# Designing a minibinder for a DUF2591 protein

The target is a DUF2591 domain-containing protein from Pseudomonadaceae.

Target sequence: MNTLELRGDLLNLFVALALGGVEGQDLRVPFDEWGCGIVYKGSIFSPEKDVALVWPTVMGLRISTTDVGDGRWMVTLPAPSDRHSTPLPPIYCTNPLAAYRHAIVWSVFGPTVPDTLETRLFGVVNLEGYNLDFA

Starting binder: GLKLPRADLAPDASLTEEAVARGFTLFIYDEPARDRFIVEVEDADGDLVQRLKFEPGAIAPEELDDETIAEIAENGRYAEEYRRQRQ

In silico complex, binder last:
């Protein structure tokens, strides 16, 4: 899946995975038909609603936020020291909290993320059919 | 933490009885034509809060031990909490 096209709770899932979350341990994704969000380290994990959940990571990665006018923001991630890694192109958005998530995921996974997740209870789950994106 | 009623279970207790003891009702259905089973979770008010599909590659029904049932019941609590936040 394309990292910059991730949305909603699917994006939050990959943020938790990028932070080192392990499904079946400190990361829970119940994979039900109605969506029940992402639980990471014992709480509902929505970094776009509570930046404190990821702020140390934003600071540690040196993610920058620039006001570019007309209600828009530019979010940037410093170029990787590894010349084999693809730099994140600047993200233009109306909500920088949304883009911090993409920058964090990109810092670990790059331009694409896995289509599947190995889970403790449900086996290998295909994430392209995951309904949490619209909840 | 999860605030469920004290489970009154012996190791061989029914999976449905385990969920009721934790303040949820679990209904377990086989779907042999699809080689899967379904767990439906109802809260104390009788509202359906989860429907879980255990497809091929998931745990088998025989692997629904007390720890797994407790995890499913806890997921039911998180599902209720998540929906309240989104309403």
């Amino acid at each position: 899946m394309n990292t910059l096209e991730l949305r909603g709770d699917l994006l939050n899932l990959f943020v938790a995975l990028a932070l080192g979350g392990v499904e079946g341990q400190d990361l829970r994704v119940p994979f039900d038909e109605w969506g029940c969000g992402i639980v990471y380290k014992g709480s509902i994990f929505s970094p776009e609603k509570d930046v404190a959940l990821v702020w140390p990571t934003v600071m540690g990665l040196r993610i920058s936020t620039t006001d570019v006018g007309d209600g828009r923001w530019m979010v940037t991630l410093p170029a990787p020291s590894d010349r084999h890694s693809t730099p994140l192109p600047p993200i233009y958005c109306t909500n920088p909290l949304a883009a911090y998530r993409h920058a964090i995921v990109w810092s670990v996974f790059g331009p694409t993320v896995p289509d599947t997740l190995e889970t403790r209870l449900f086996g290998v789950v295909n994430l392209e059919g995951y309904n949490l994106d619209f909840a | 933490g999860l605030k469920l009623p004290r489970a009154d279970l012996a190791p061989d207790a029914s999976l449905t009885e385990e969920a009721v003891a934790r303040g949820f009702t679990l209904f377990i259905y086989d779907e042999p034509a699809r080689d899967r089973f379904i767990v439906e979770v109802e809260d104390a008010d009788g509202d359906l809060v989860q429907r879980l599909k255990f497809e091929p590659g998931a745990i088998a029904p025989e692997e629904l031990d007390d720890e797994t049932i407790a995890e499913i019941a806890e997921n039911g609590r998180y599902a209720e909490e998540y929906r309240r936040q989104r309403q």

All structures and effects described here are model predictions, untested by experiment.

## The binder's helix

The first candidate combines I28V and R86A. Binder Ile28, on strand 2, has no lasting target contact, while Arg86, on the helix, only grazes target Asp9 and Gly35. Relative to the starting design, the pair makes a better predicted binder, which becomes the parent, the design that the next mutations build on. Neither new residue keeps in contact with the target, so the contacts do not explain the gain, and neither mutation can be credited alone.

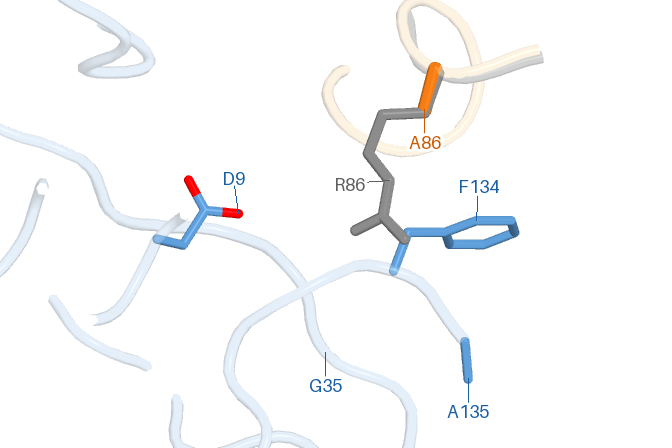
R86A near target Asp9, Gly35 and Phe134, with the old side chain gray, the new one orange and target residues blue. Throughout, dashed lines are the polar contacts of just the one model drawn; the discussion ignores those that don't recur across predictions.

E81K reverses the charge of a helix residue that lies against target Ile44. This mutation greatly weakens predicted binding, and the parent stays. The candidate has no reliable pose. Glu81 makes no salt bridge with the target, so its contacts offer no simple explanation.

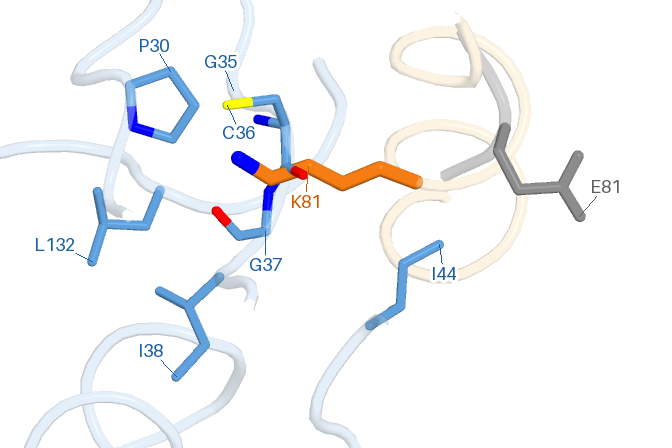
E81K laid onto the parent's pose, near target Cys36, Gly37 and Ile44.

R83E alters binder Arg83, which forms a salt bridge with target Asp32 and a hydrogen bond to the backbone of target Gly35. The variant should bind far less tightly than the parent. No convincing complex emerges. Glutamate probably forfeits both interactions while bringing a negative charge up to Asp32.

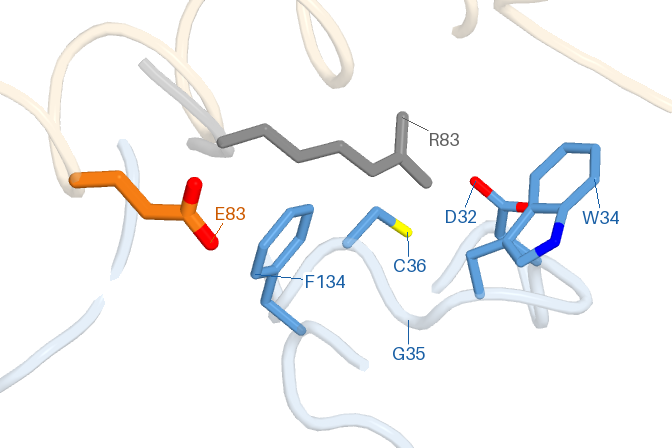
R83E laid onto the parent's pose, near target Asp32 and Gly35.

E71Y replaces the helix glutamate that forms a salt bridge with target Arg120. Taken on its own, it appears strongly to disfavor predicted binding. The binder's placement becomes uncertain, plausibly because a neutral ring cannot supply the countercharge for Arg120.

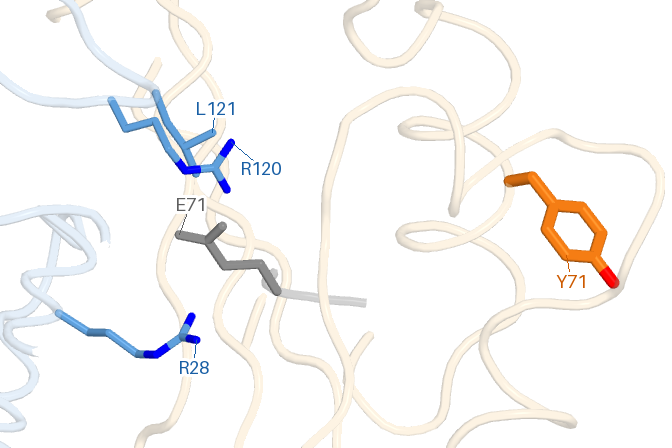
E71Y laid onto the parent's pose, near target Arg28, Arg120 and Leu121.

N75W changes binder Asn75, which rests on target Pro30. Relative to the parent, it makes a far poorer predicted binder. No dependable pose is found. Aromatic rings often stack well on proline, but this spot may lack room for tryptophan.

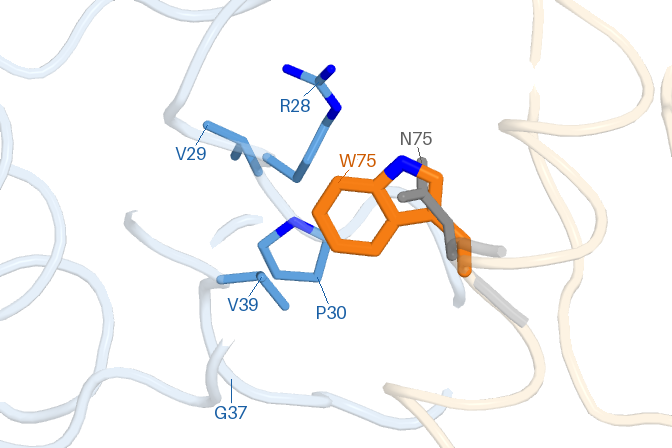
N75W near target Arg28, Pro30 and Val39.

## Strand 4, the adjoining loop and the helix

I59Y falls in a binder loop, where Ile59 packs against target Leu121 and shares a backbone-to-backbone hydrogen bond with it. The mutation sharply weakens predicted binding and leaves the pose unresolved. Tyrosine has the same backbone groups, so the likely problem is its long ring, which could push the loop out of hydrogen-bonding range.

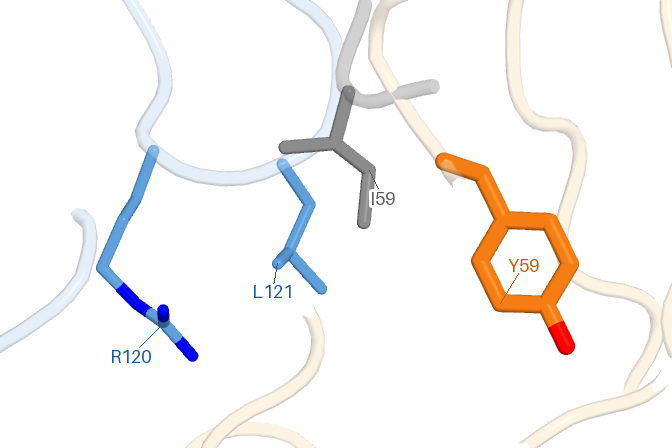
I59Y laid onto the parent's pose, near target Arg120 and Leu121.

L52M alters a strand 4 leucine that touches target Asp32 and Phe122. The variant should bind less tightly than the parent. Its position on the target is uncertain. Methionine is also hydrophobic and similar in size, which suggests that leucine's compact, branched shape matters.

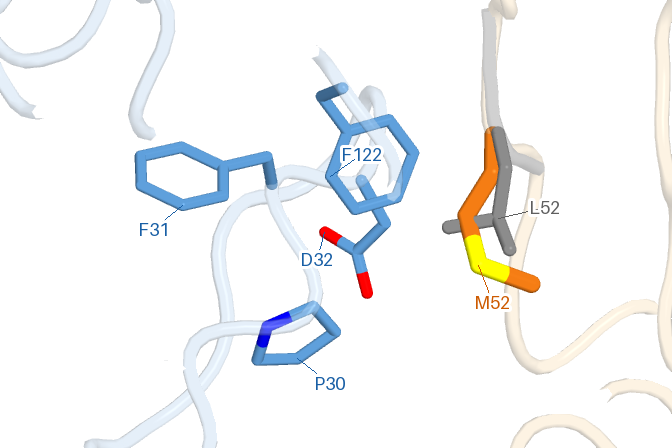
L52M near target Pro30, Asp32 and Phe122.

The next candidate pairs Q50R with E71N. Binder Gln50, on strand 4, lies against target Asp32, and Glu71 pairs with target Arg120. Together, the mutations appear strongly to disfavor predicted binding. No trustworthy pose shows whether Arg50 reaches Asp32. Like E71Y, E71N removes the charge facing Arg120, which could explain the loss, though Q50R may contribute.

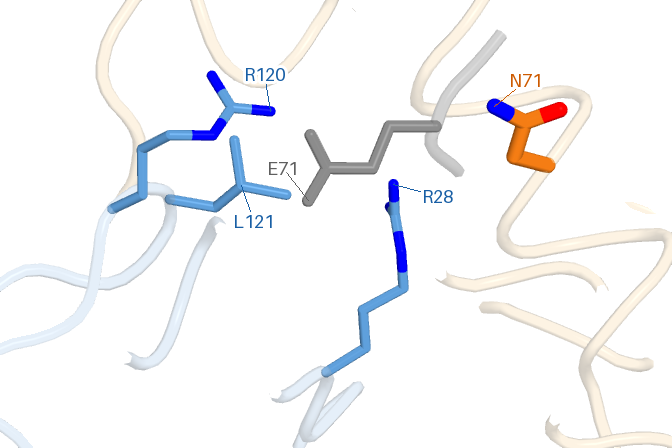
E71N laid onto the parent's pose, near target Arg28, Arg120 and Leu121.

A58N and E81I also come together. Binder Ala58, in the loop, touches target Phe122, while Glu81 touches target Ile44. Relative to the parent, they make a much poorer predicted binder, with no settled pose. Asparagine may be too large or polar beside Phe122, or position 81 may need its glutamate, as E81K hints. This candidate cannot separate the two.

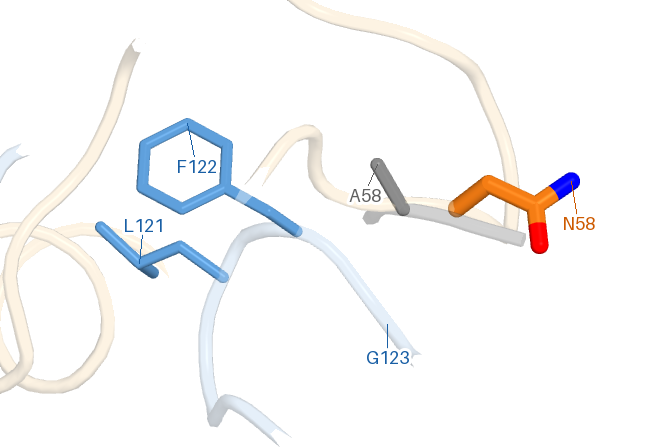
A58N laid onto the parent's pose, near target Leu121, Phe122 and Gly123.

F54H changes the strand 4 phenylalanine that packs against target Phe122. It greatly weakens predicted binding, and the complex cannot be modelled reliably. Histidine keeps a ring, but a smaller, more polar one that probably suits this hydrophobic partner less well.

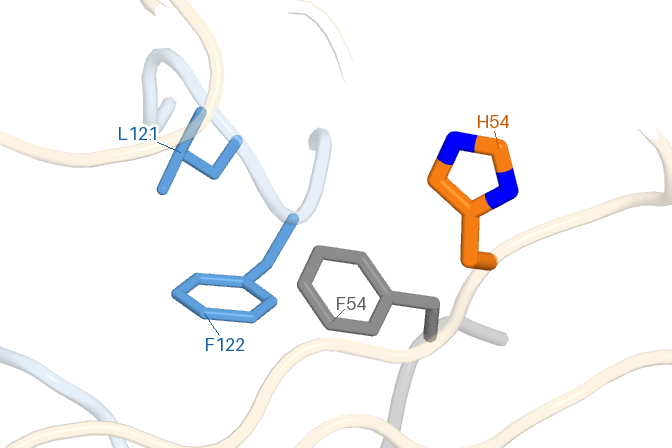
F54H laid onto the parent's pose, near target Leu121 and Phe122.

R83D returns to the helix arginine that engages target Asp32 and the Gly35 backbone. The variant should bind far less tightly than the parent. Again no clear pose emerges. Acids of two lengths now give the same result, pointing to lost arginine contacts and repulsion from Asp32 as likely causes.

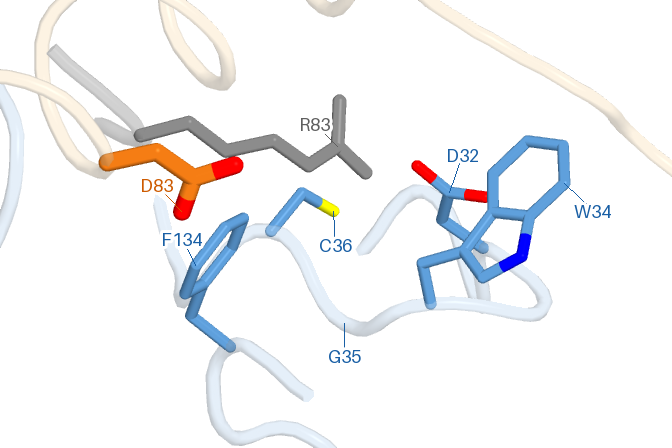
R83D laid onto the parent's pose, near target Asp32 and Gly35.

L52W puts a large ring where binder Leu52 meets target Asp32 and Phe122. By itself, it appears strongly to disfavor predicted binding, and the binder finds no well-defined position. With methionine costly and tryptophan more so, the site seems fitted to leucine's shape, with little room to spare.

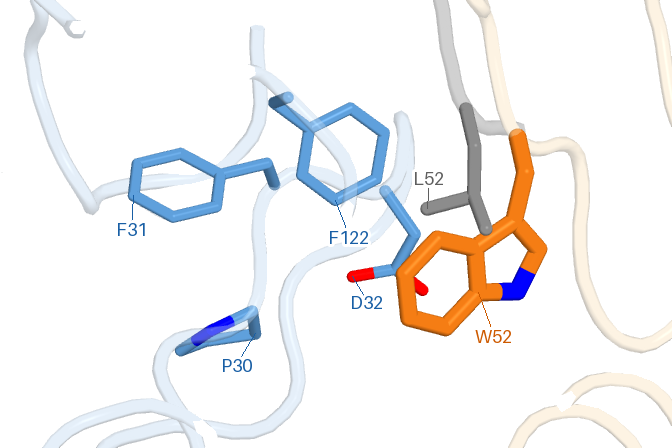
L52W near target Pro30, Asp32 and Phe122.

Q50L replaces binder Gln50, the residue lying against target Asp32. Relative to the parent, it makes a far better predicted binder and becomes the new parent. Leu50 still touches Asp32, and binder Ala79 gains contact with target Cys36. A compact nonpolar side chain may pack better here than a flexible polar one, letting the helix settle closer. An acidic neighbor evidently need not call for a basic partner.

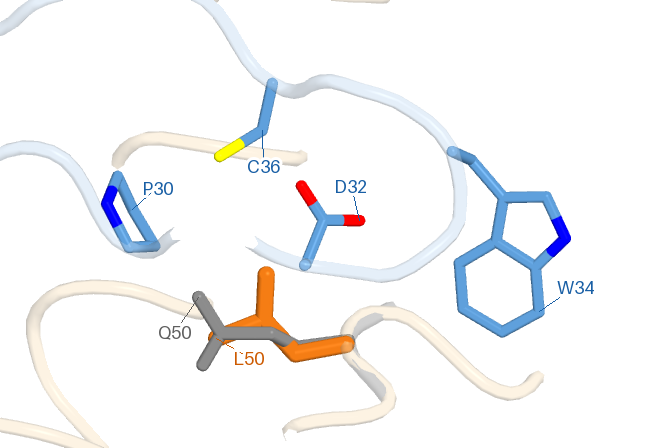
Q50L near target Pro30, Asp32, Trp34 and Cys36.

## The binder's N-terminal region

E17R reverses a charge on strand 1, where binder Glu17 has no persistent target contact. The mutation strengthens predicted binding and is carried forward. Arg17 also stays clear of the target, but binder Leu4 now packs against target Trp34 and Phe134, and binder Pro5 against Trp34. The effect is presumably indirect, perhaps a repositioning of the N-terminal loop or a better charge match to this acidic target.

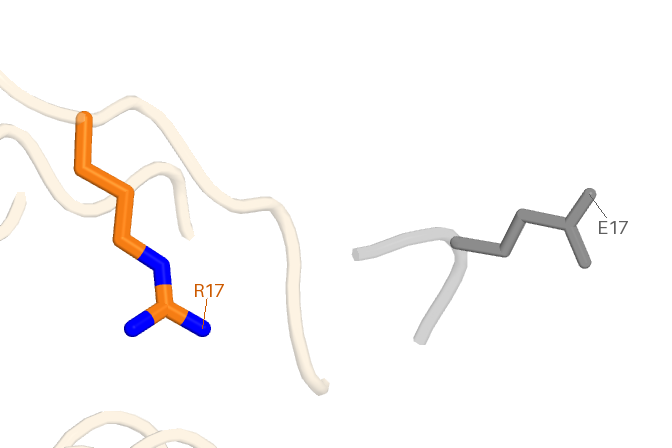
E17R with the earlier binder laid onto the new pose, and no target residue near enough to draw.

## The helix tyrosines

One candidate combines V49Y and Y78F. Binder Val49, on strand 4, just brushes target Asp32. Binder Tyr78 packs against target Arg28, Val39 and Gly42, and hydrogen-bonds to the Gly42 backbone. The variant should bind far less tightly than the parent. It has no reliable pose. Phenylalanine lacks the hydroxyl that presumably makes that bond, but added bulk at position 49 could equally be responsible.

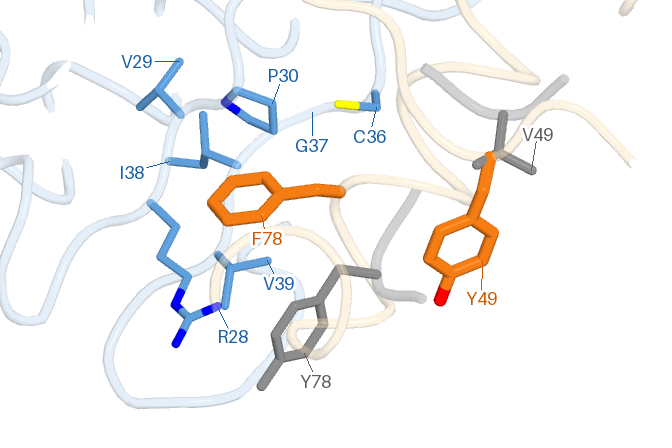
Y78F and V49Y laid onto the parent's pose, near target Arg28, Pro30 and Val39.

Another pairs R22G with Y82R. Binder Arg22 sits in a loop without stable target contacts. Binder Tyr82 hydrogen-bonds to target Asp9 and packs against Asp9, Cys36, Gly37, Ile44 and Phe134. Together, the mutations appear to disfavor predicted binding, so the parent stays. Arg82 forms a salt bridge with Asp9 and still touches Ile44 and Phe134, but no longer Cys36 or Gly37. Binder Leu4 also loses target Phe134, and binder Arg83 its bond to target Gly35. The salt bridge may not repay the ring's broad packing, although a more flexible loop at binder Gly22 could also matter.

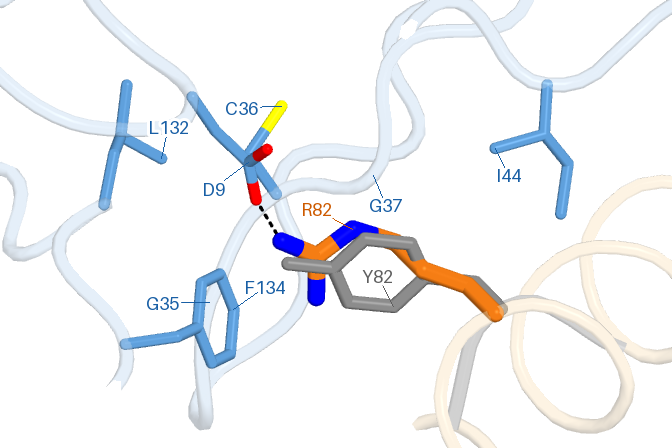
Y82R near target Asp9, Cys36, Gly37, Ile44 and Phe134.

## The whole interface

The best design carries E17R, I28V, Q50L and R86A. It has a confidently modelled interface and is predicted to bind far better than the starting design.

Final binder: GLKLPRADLAPDASLTREAVARGFTLFVYDEPARDRFIVEVEDADGDLVLRLKFEPGAIAPEELDDETIAEIAENGRYAEEYRRQAQ

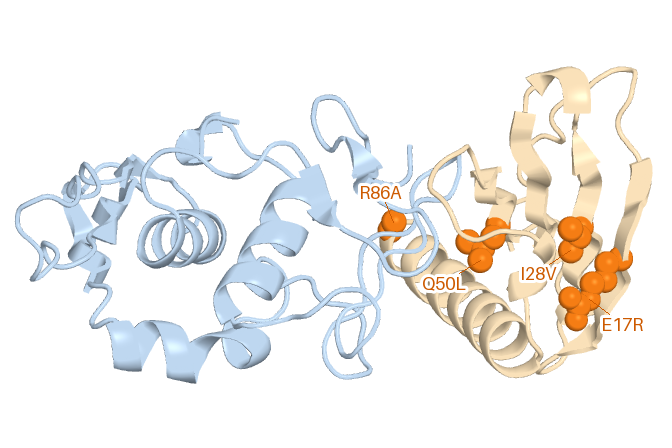
The final complex, with the target pale blue, the binder pale orange and the mutated side chains as orange spheres.

Against this largely loop-built site, the predictions favor closely fitted nonpolar side chains along strand 4 and its loop. Binder Leu50 lies on target Asp32; Leu52, Phe54 and Ala58 gather around target Phe122; and Ile59 meets target Leu121. Binder Arg51 adds a salt bridge and a backbone hydrogen bond to target Glu33, while Leu4 and Pro5 cover target Trp34, though these positions were never varied.

On the helix, the predictions favor an acid at 71 for target Arg120, arginine at 83 for target Asp32 and Gly35, a modest side chain at 75 over target Pro30, and glutamate at 81 beside target Ile44. Tyrosines at 78 and 82 supply both packing and hydrogen bonds, although their replacements were tried only alongside other mutations.

The predictions argue against bulky rings at binder positions 52, 59 and 75, methionine at 52, a polar ring at 54, loss of the acid at 71, and charge reversal at 81 or 83. They favor keeping those contacts intact, with a compact hydrophobic residue at 50, and seeking further gains at positions outside the direct interface.